Designing a nanobody against a plasmid stabilization protein

A lysine on one helix of the target lay amid a cluster of side chains from the starting nanobody, its positive charge met by hydrogen-bonding partners. The target was a plasmid stabilization protein from an Actinomycetota bacterium, possibly just one domain of it. All structures here were computed, and each outcome reflects a prediction model's judgement of the interface rather than a measurement.

Target sequence: MIYKVVFKGTTLKQLNRLPKADKARINAAIELLKTNPVPPAAKKLRDRPGYRIRVGNYRIIYHFEKSEIQILILKISHRKNVYQIN

Starting nanobody: QVKLQESGGGLVQPGESLTLSCAVSVRGFSLYDLGWYRQAPGKQREMVASIQPDGRTDYLDSVKGRFTVSRDNTKNTVKLQMNSLKPEDTAIYYCNASRFTRTGYLDYWGQGTQVTVSS

Structure prediction before any mutation:
């Protein structure tokens, strides 16, 4: 079972502002989610539906729909830099 | 059909310069991250330089001050000016264009051009 990935529009804009090497690493992590949306490293969110994974200094917040075989990337956050303004 | 074609590689002496060029046939070229990667025999491919749609650049530490990446959104080209070349710069150099879309990651590569700096 291979999930389709969809990005929330505001998240897509933020993602495309990241350094090229960071985007490549984030994509590699997202590709792994397609075959296993809850890998061992995934953490369930405490106060809302969804999951997070860490990729370097980034956290990827996502949800998946088993019935639709779809992963929705909701948010990408970073400790510092560009994401502190949002 | 997306095509990336590198040119400008060759054999040079230490201290000399080369300019690599890559023609990128893709719609929305101005939206793509562009980069130059290199791979020496027996080593992993590494990013040498990148340039984002807004003009921001990043460089591998060992090439900072010697290499300059630039883009021309009118001609759909990305160039790498390589000055003060060293034997350790010997590698196959690859052009790359990539970006996220709403439904995926587009990632296109050229075939590569050889750069050899004699020792």
């Amino acid at each position: 079972m291979i999930y389709k990935v969809v990005f929330k529009g505001t998240t897509l804009k933020q993602l495309n502002r990241l350094p090229k090497a960071d985007k490549a690493r984030i994509n590699a992590a997202i590709e792994l989610l397609k075959t296993n949306p809850v890998p061992p490293a995934a953490k369930k969110l405490r106060d809302r539906p969804g999951y997070r994974i860490r990729v370097g200094n980034y956290r990827i917040i996502y949800h998946f729909e088993k019935s639709e075989i779809q992963i929705l990337i909701l948010k990408i956050s970073h400790r510092k830099n560009v994401y502190q303004i949002n | 059909q997306v095509k990336l074609q590198e040119s400008g590689g060759g054999l040079v002496q230490p201290g000399e310069s080369l300019t690599l060029s890559c023609a990128v046939s893709v719609r929305g070229f101005s939206l793509y991250d562009l980069g130059w990667y290199r791979q020496a025999p027996g080593k992993q491919r590494e990013m040498v330089a990148s340039i984002q749609p807004d003009g921001r650049t990043d460089y591998l530490d060992s090439v900072k001050g010697r290499f300059t990446v630039s883009r021309d959104n009118t001609k759909n080209t990305v160039k790498l000016q390589m000055n003060s070349l060293k034997p350790e710069d010997t590698a196959i150099y690859y052009c790359n264009a990539s970006r996220f879309t709403r439904t995926g990651y587009l990632d296109y590569w050229g075939q590569g051009t050889q750069v050899t700096v004699s020792s």

Residues are numbered sequentially along each chain, not by an antibody scheme. The lysine was target K20, surrounded by binder D33, Y37, S50, N96 and S98. The binder's CDR2 loop met the backbone of target R17 and L18, while CDR3 stretched from the target's strand at V6 and F7 to its helix at N27.

The first round tried S98→A in CDR3, and the variant ranked far worse than the starting design. The serine had hydrogen-bonded to target K20, and with alanine the model could not place the binder reliably. Alanine lacks only the hydroxyl, so that oxygen was probably an important partner for the lysine's charged tip.

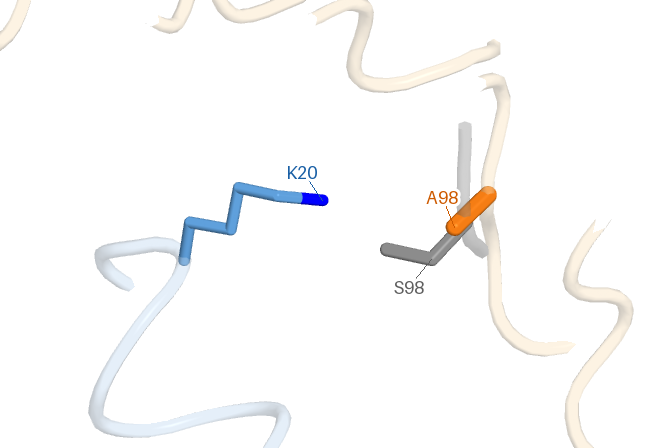
S98→A near target K20, with the old side chain gray, the new one orange and target residues blue. Only one of the repeated predictions is pictured each time, with dashes for its possible hydrogen bonds; a bond that most other predictions lack is treated as absent in the text.

Round 2 made Q52→S + R56→Y + D58→E in CDR2, which was expected to hurt. Binder Q52 had hydrogen-bonded to the backbone of target R17 and L18, and R56 to that of R17. Neither replacement kept a lasting contact, and E58 only grazed target P19. Long polar side chains may be needed to reach this backbone, though the three effects could not be separated.

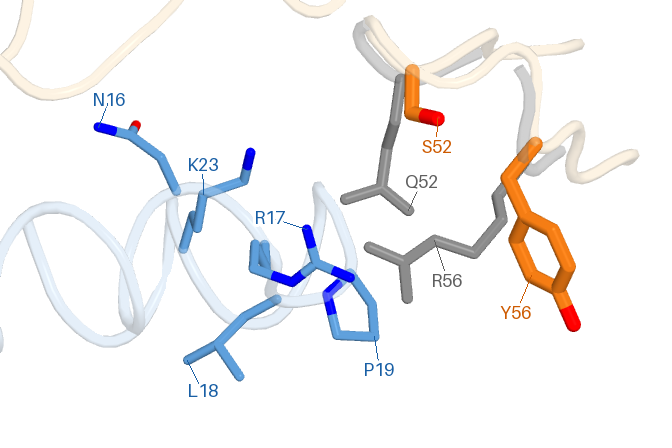
Q52→S and R56→Y beside target N16 to P19 and K23.

With Y105→G in CDR3, round 3 gave a binder much less likely to bind, by the model. The tyrosine had rested against target N27, and without it no dependable complex emerged. Glycine both removes the ring and loosens the backbone, and either could have mattered.

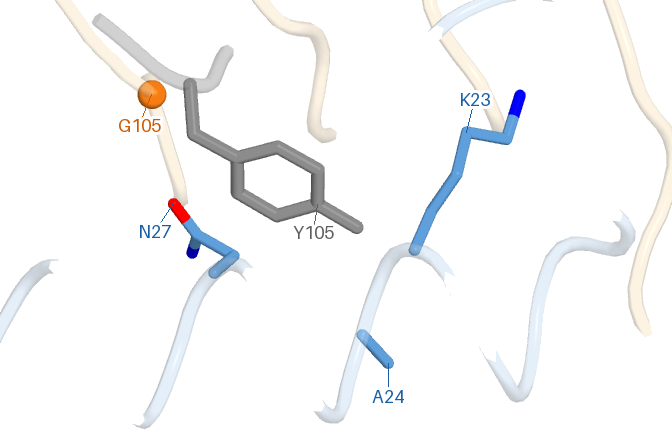
Y105→G near target K23, A24 and N27.

Round 4 put leucine there, Y105→L, and ranked far worse. The binder's placement was again uncertain. Leucine is hydrophobic but branched, which suggested that greasy bulk alone could not stand in for tyrosine against target N27.

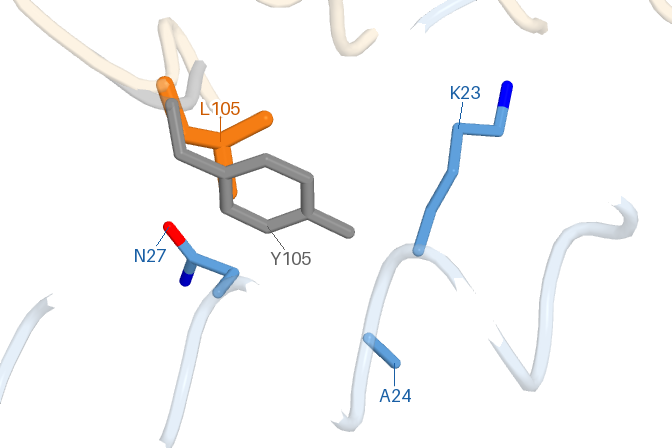
Y105→L near target K23, A24 and N27.

Q52→T + R56→E + R99→T, in round 5, was expected to hurt badly. The first two replacements removed the side chains bonded to the target backbone at R17 and L18, while binder R99 had only brushed target N16. Glutamate cannot donate hydrogen bonds as arginine does, but with no trustworthy structure the loss could not be pinned on one replacement.

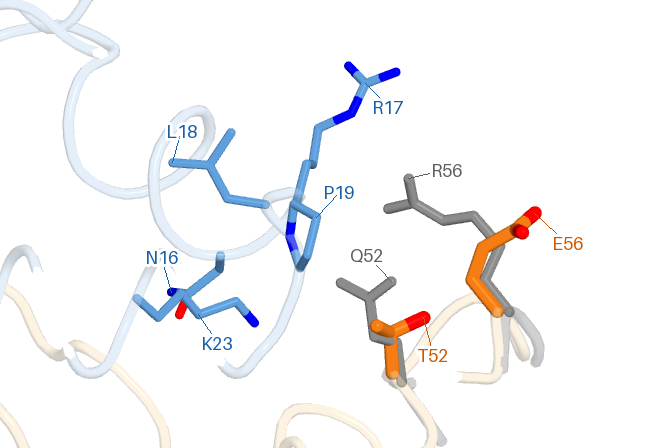
Q52→T and R56→E beside target N16 to P19 and K23.

Round 6 combined N96→K + R102→Y + Y105→H in CDR3, ranked worse, and docked differently. Binder N96 had hydrogen-bonded to target K20, R102 had lain against V6 and paired backbone to backbone with F7, and Y105 had covered N27. Afterwards K96 and H105 held no consistent contact, and Y102 merely skimmed target K4 and V6. Disturbing these separate footholds together plausibly caused the shift.

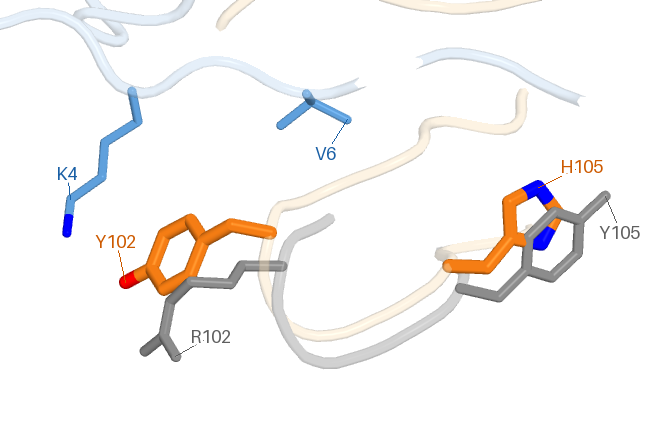
R102→Y and Y105→H with target K4 and V6, the old binder overlaid on the new pose.

In round 7, L34→I in CDR1 ranked better and became the best design so far. Both side chains made only marginal contact with target K20, but the neighbouring binder D33 gained a backbone hydrogen bond to that lysine. Isoleucine branches close to the main chain and may have nudged the backbone into position.

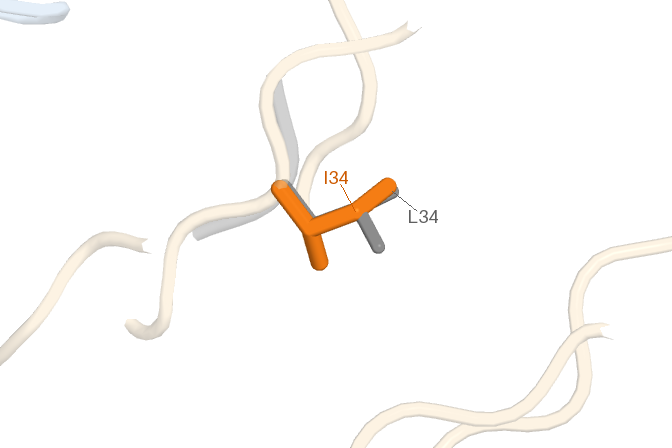
L34→I, with no target residue near enough to be drawn.

Round 8 kept I34 and added Y105→N, which was expected to hurt greatly. Where the ring had met target N27, there was now a small amide, and the model found no convincing arrangement. Polarity without the ring seemed no more useful than leucine's bulk.

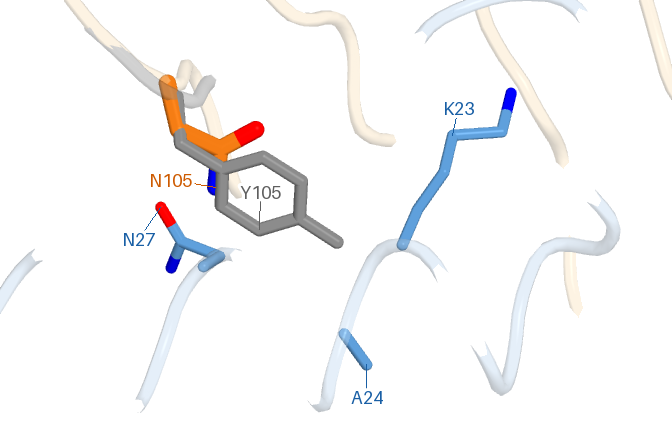
Y105→N near target K23, A24 and N27.

N96→K alone, in round 9, left the binder far less likely to bind, by the model. The asparagine had touched and hydrogen-bonded to target K20, whereas lysine put a second positive charge beside it. Binder D33 and Y37 also lost their contacts with K20, although Q52 came to lean on target P19. Repulsion was the likely cause, perhaps with crowding.

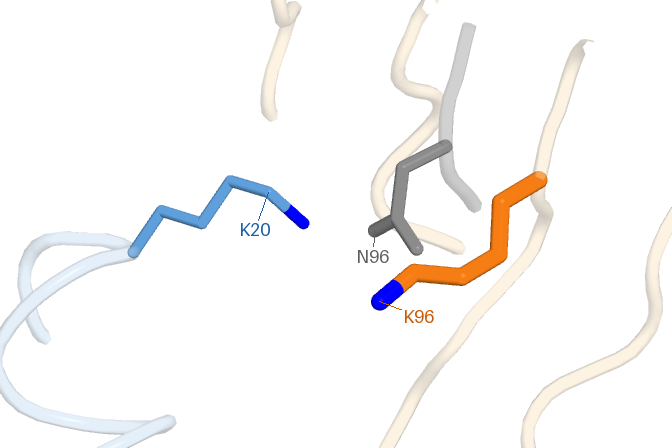
N96→K near target K20.

Round 10 introduced D58→W + Y105→F + D107→N, which was expected to help; all three joined I34 in the best design so far. Phenylalanine sat against target N27 as tyrosine had, and binder R102 gained contact with target V6. Positions 58 and 107 had no persistent target contact before or after. No single replacement could take the credit, but the tyrosine hydroxyl appeared dispensable when the six-membered ring remained.

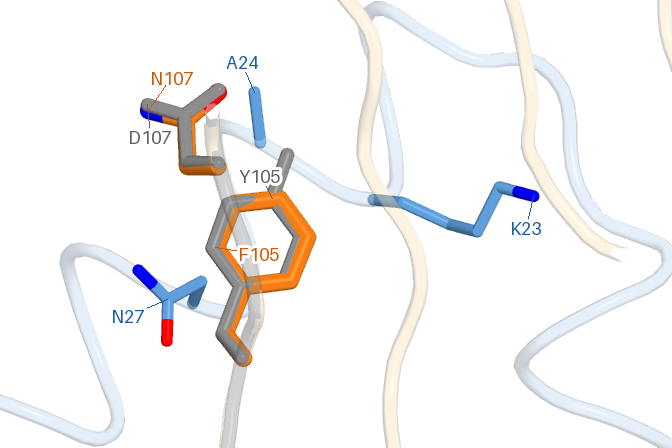
Y105→F and D107→N with target K23, A24 and N27.

F100→L in CDR3, the replacement in round 11, ranked far worse. The phenylalanine had nestled among target F7, L15, K23 and N27, with its backbone hydrogen-bonded to N16. With leucine, the predicted complex became unreliable. The smaller side chain probably could not span this patch between strand and helices.

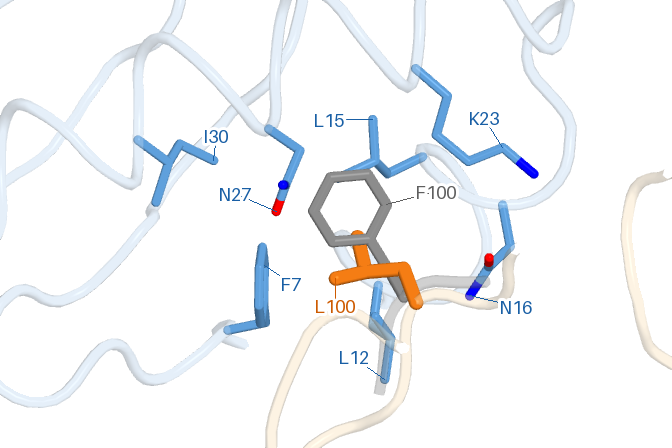
F100→L among target F7, L12, L15, N16, K23, N27 and I30.

Round 12 tried D33→I + R56→Y + T101→Y, and binding became much less likely, by the model. Binder D33 had formed a salt bridge with target K23, besides touching K20 and bonding to it through the backbone. R56 had bonded to the backbone of target R17, and T101 had lightly touched F7 and L12. The variant could not be positioned with confidence. Losing a negative charge between lysines was a plausible cause, but was not tested alone.

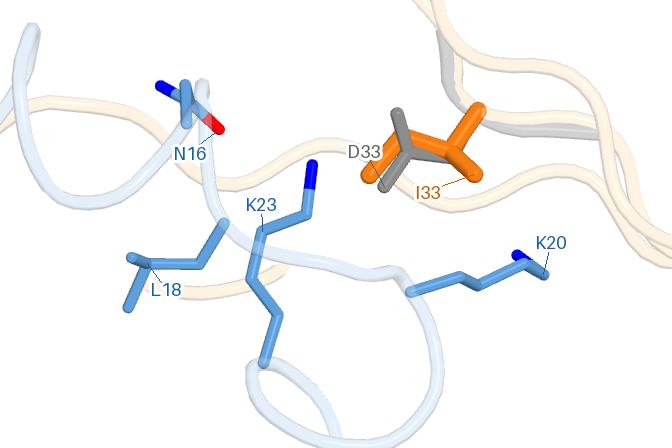
D33→I near target N16, L18, K20 and K23, the variant overlaid on the earlier design's pose.

For round 13, Q52→Y + A97→D + R102→Y was expected to hurt severely. Binder Y52 lay against target P19 and bonded to the backbone of K20, replacing the glutamine's bonds to R17 and L18. Position 97 stayed peripheral to K20, and binder S50 lost its contact with that lysine. Y102 only brushed target V5, F7 and L12, without the earlier V6 contact or F7 backbone pairing. The new contacts apparently did not compensate.

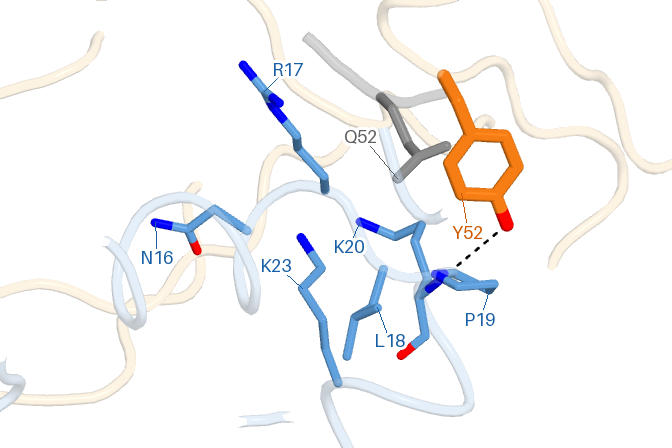
Q52→Y beside target N16 to K20 and K23.

Round 14 made A97→F + F100→Y + T103→V and ranked far worse. Binder Y100 kept the phenylalanine's contacts and added hydrogen bonds to the backbone of target K23 and N27. Position 97 still grazed target K20, and 103 grazed V5 and F7. Elsewhere, however, binder D33 lost its backbone bond to K20, N96 its close fit against K20, and Q52 its bond to R17. The group seemed to have unsettled the surrounding interface, though which member did so was unclear.

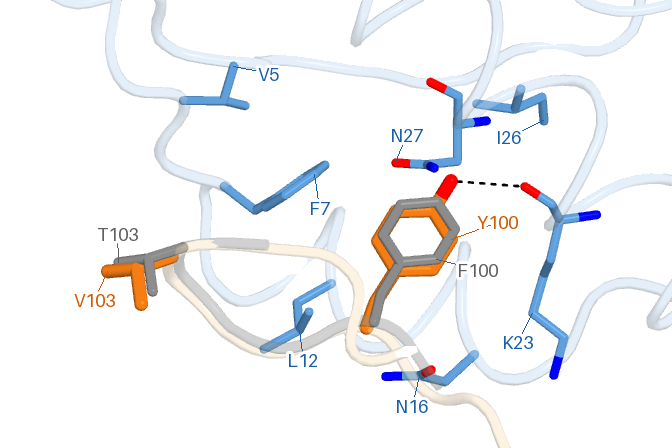
F100→Y and T103→V near target V5, F7, L12, N16, K23, I26 and N27.

G35→R in CDR1 came in round 15 and was expected to do great harm. The glycine had lain just within reach of target K20, and with arginine the model settled on no credible placement. A large, positive side chain probably crowded or repelled the lysine.

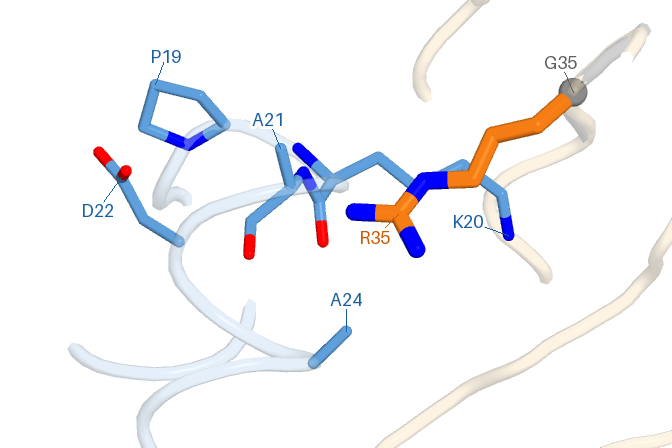
G35→R near target P19 to D22 and A24, the variant overlaid on the earlier design's pose.

Round 16 tested I34→P, which ranked better and was kept. Proline touched target K20 as faintly as isoleucine had, and binder R102 lost its contact with target V6, so the contacts did not explain the gain. Like isoleucine, proline restricts the backbone, and it may have steadied the neighbouring D33.

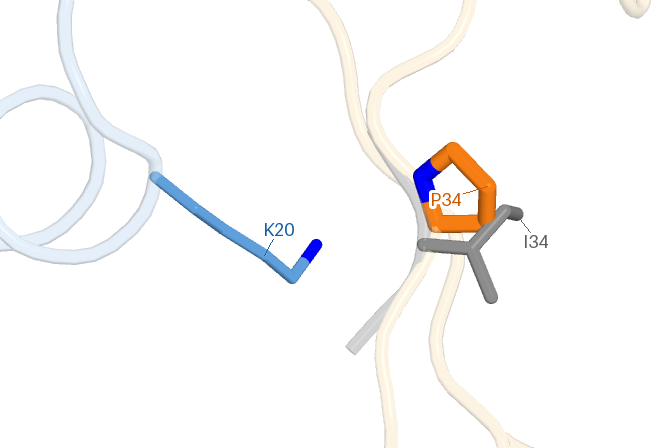
I34→P near target K20.

That design was the best overall, carrying L34→P + D58→W + Y105→F + D107→N relative to the start. It ranked far better than the starting nanobody, and its interface was predicted with confidence.

Final nanobody: QVKLQESGGGLVQPGESLTLSCAVSVRGFSLYDPGWYRQAPGKQREMVASIQPDGRTWYLDSVKGRFTVSRDNTKNTVKLQMNSLKPEDTAIYYCNASRFTRTGFLNYWGQGTQVTVSS

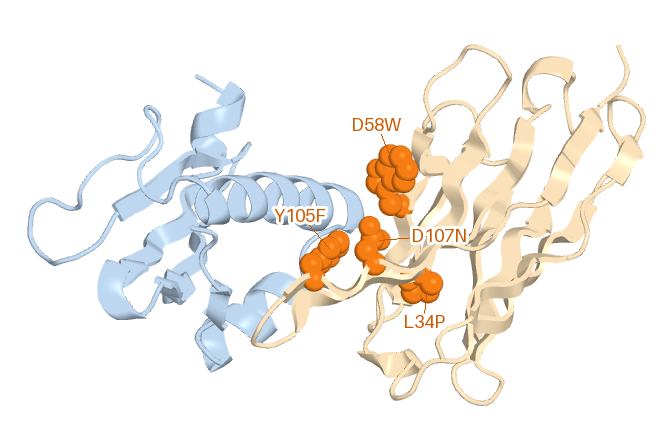
The final complex, with the target pale blue, the binder pale orange and side chains differing from the start as orange spheres.

The predictions favored a snug, polar enclosure for target K20: binder N96 and S98 as hydrogen-bond partners, with Y37, M47 and S50 alongside. Acidic D33 served both K20 and K23, and a backbone-restricting residue suited position 34. They also favored phenylalanine at 100 against target F7, L15, K23 and N27, and a six-membered aromatic ring at 105 against N27. Q52 and R56 reached the target backbone at L18 and R17, and R102 paired with F7, although these three and D33 were only replaced in groups. The things to avoid, by the model, were positive bulk at 35 or 96, loss of the hydroxyl at 98, and non-aromatic residues at 100 or 105.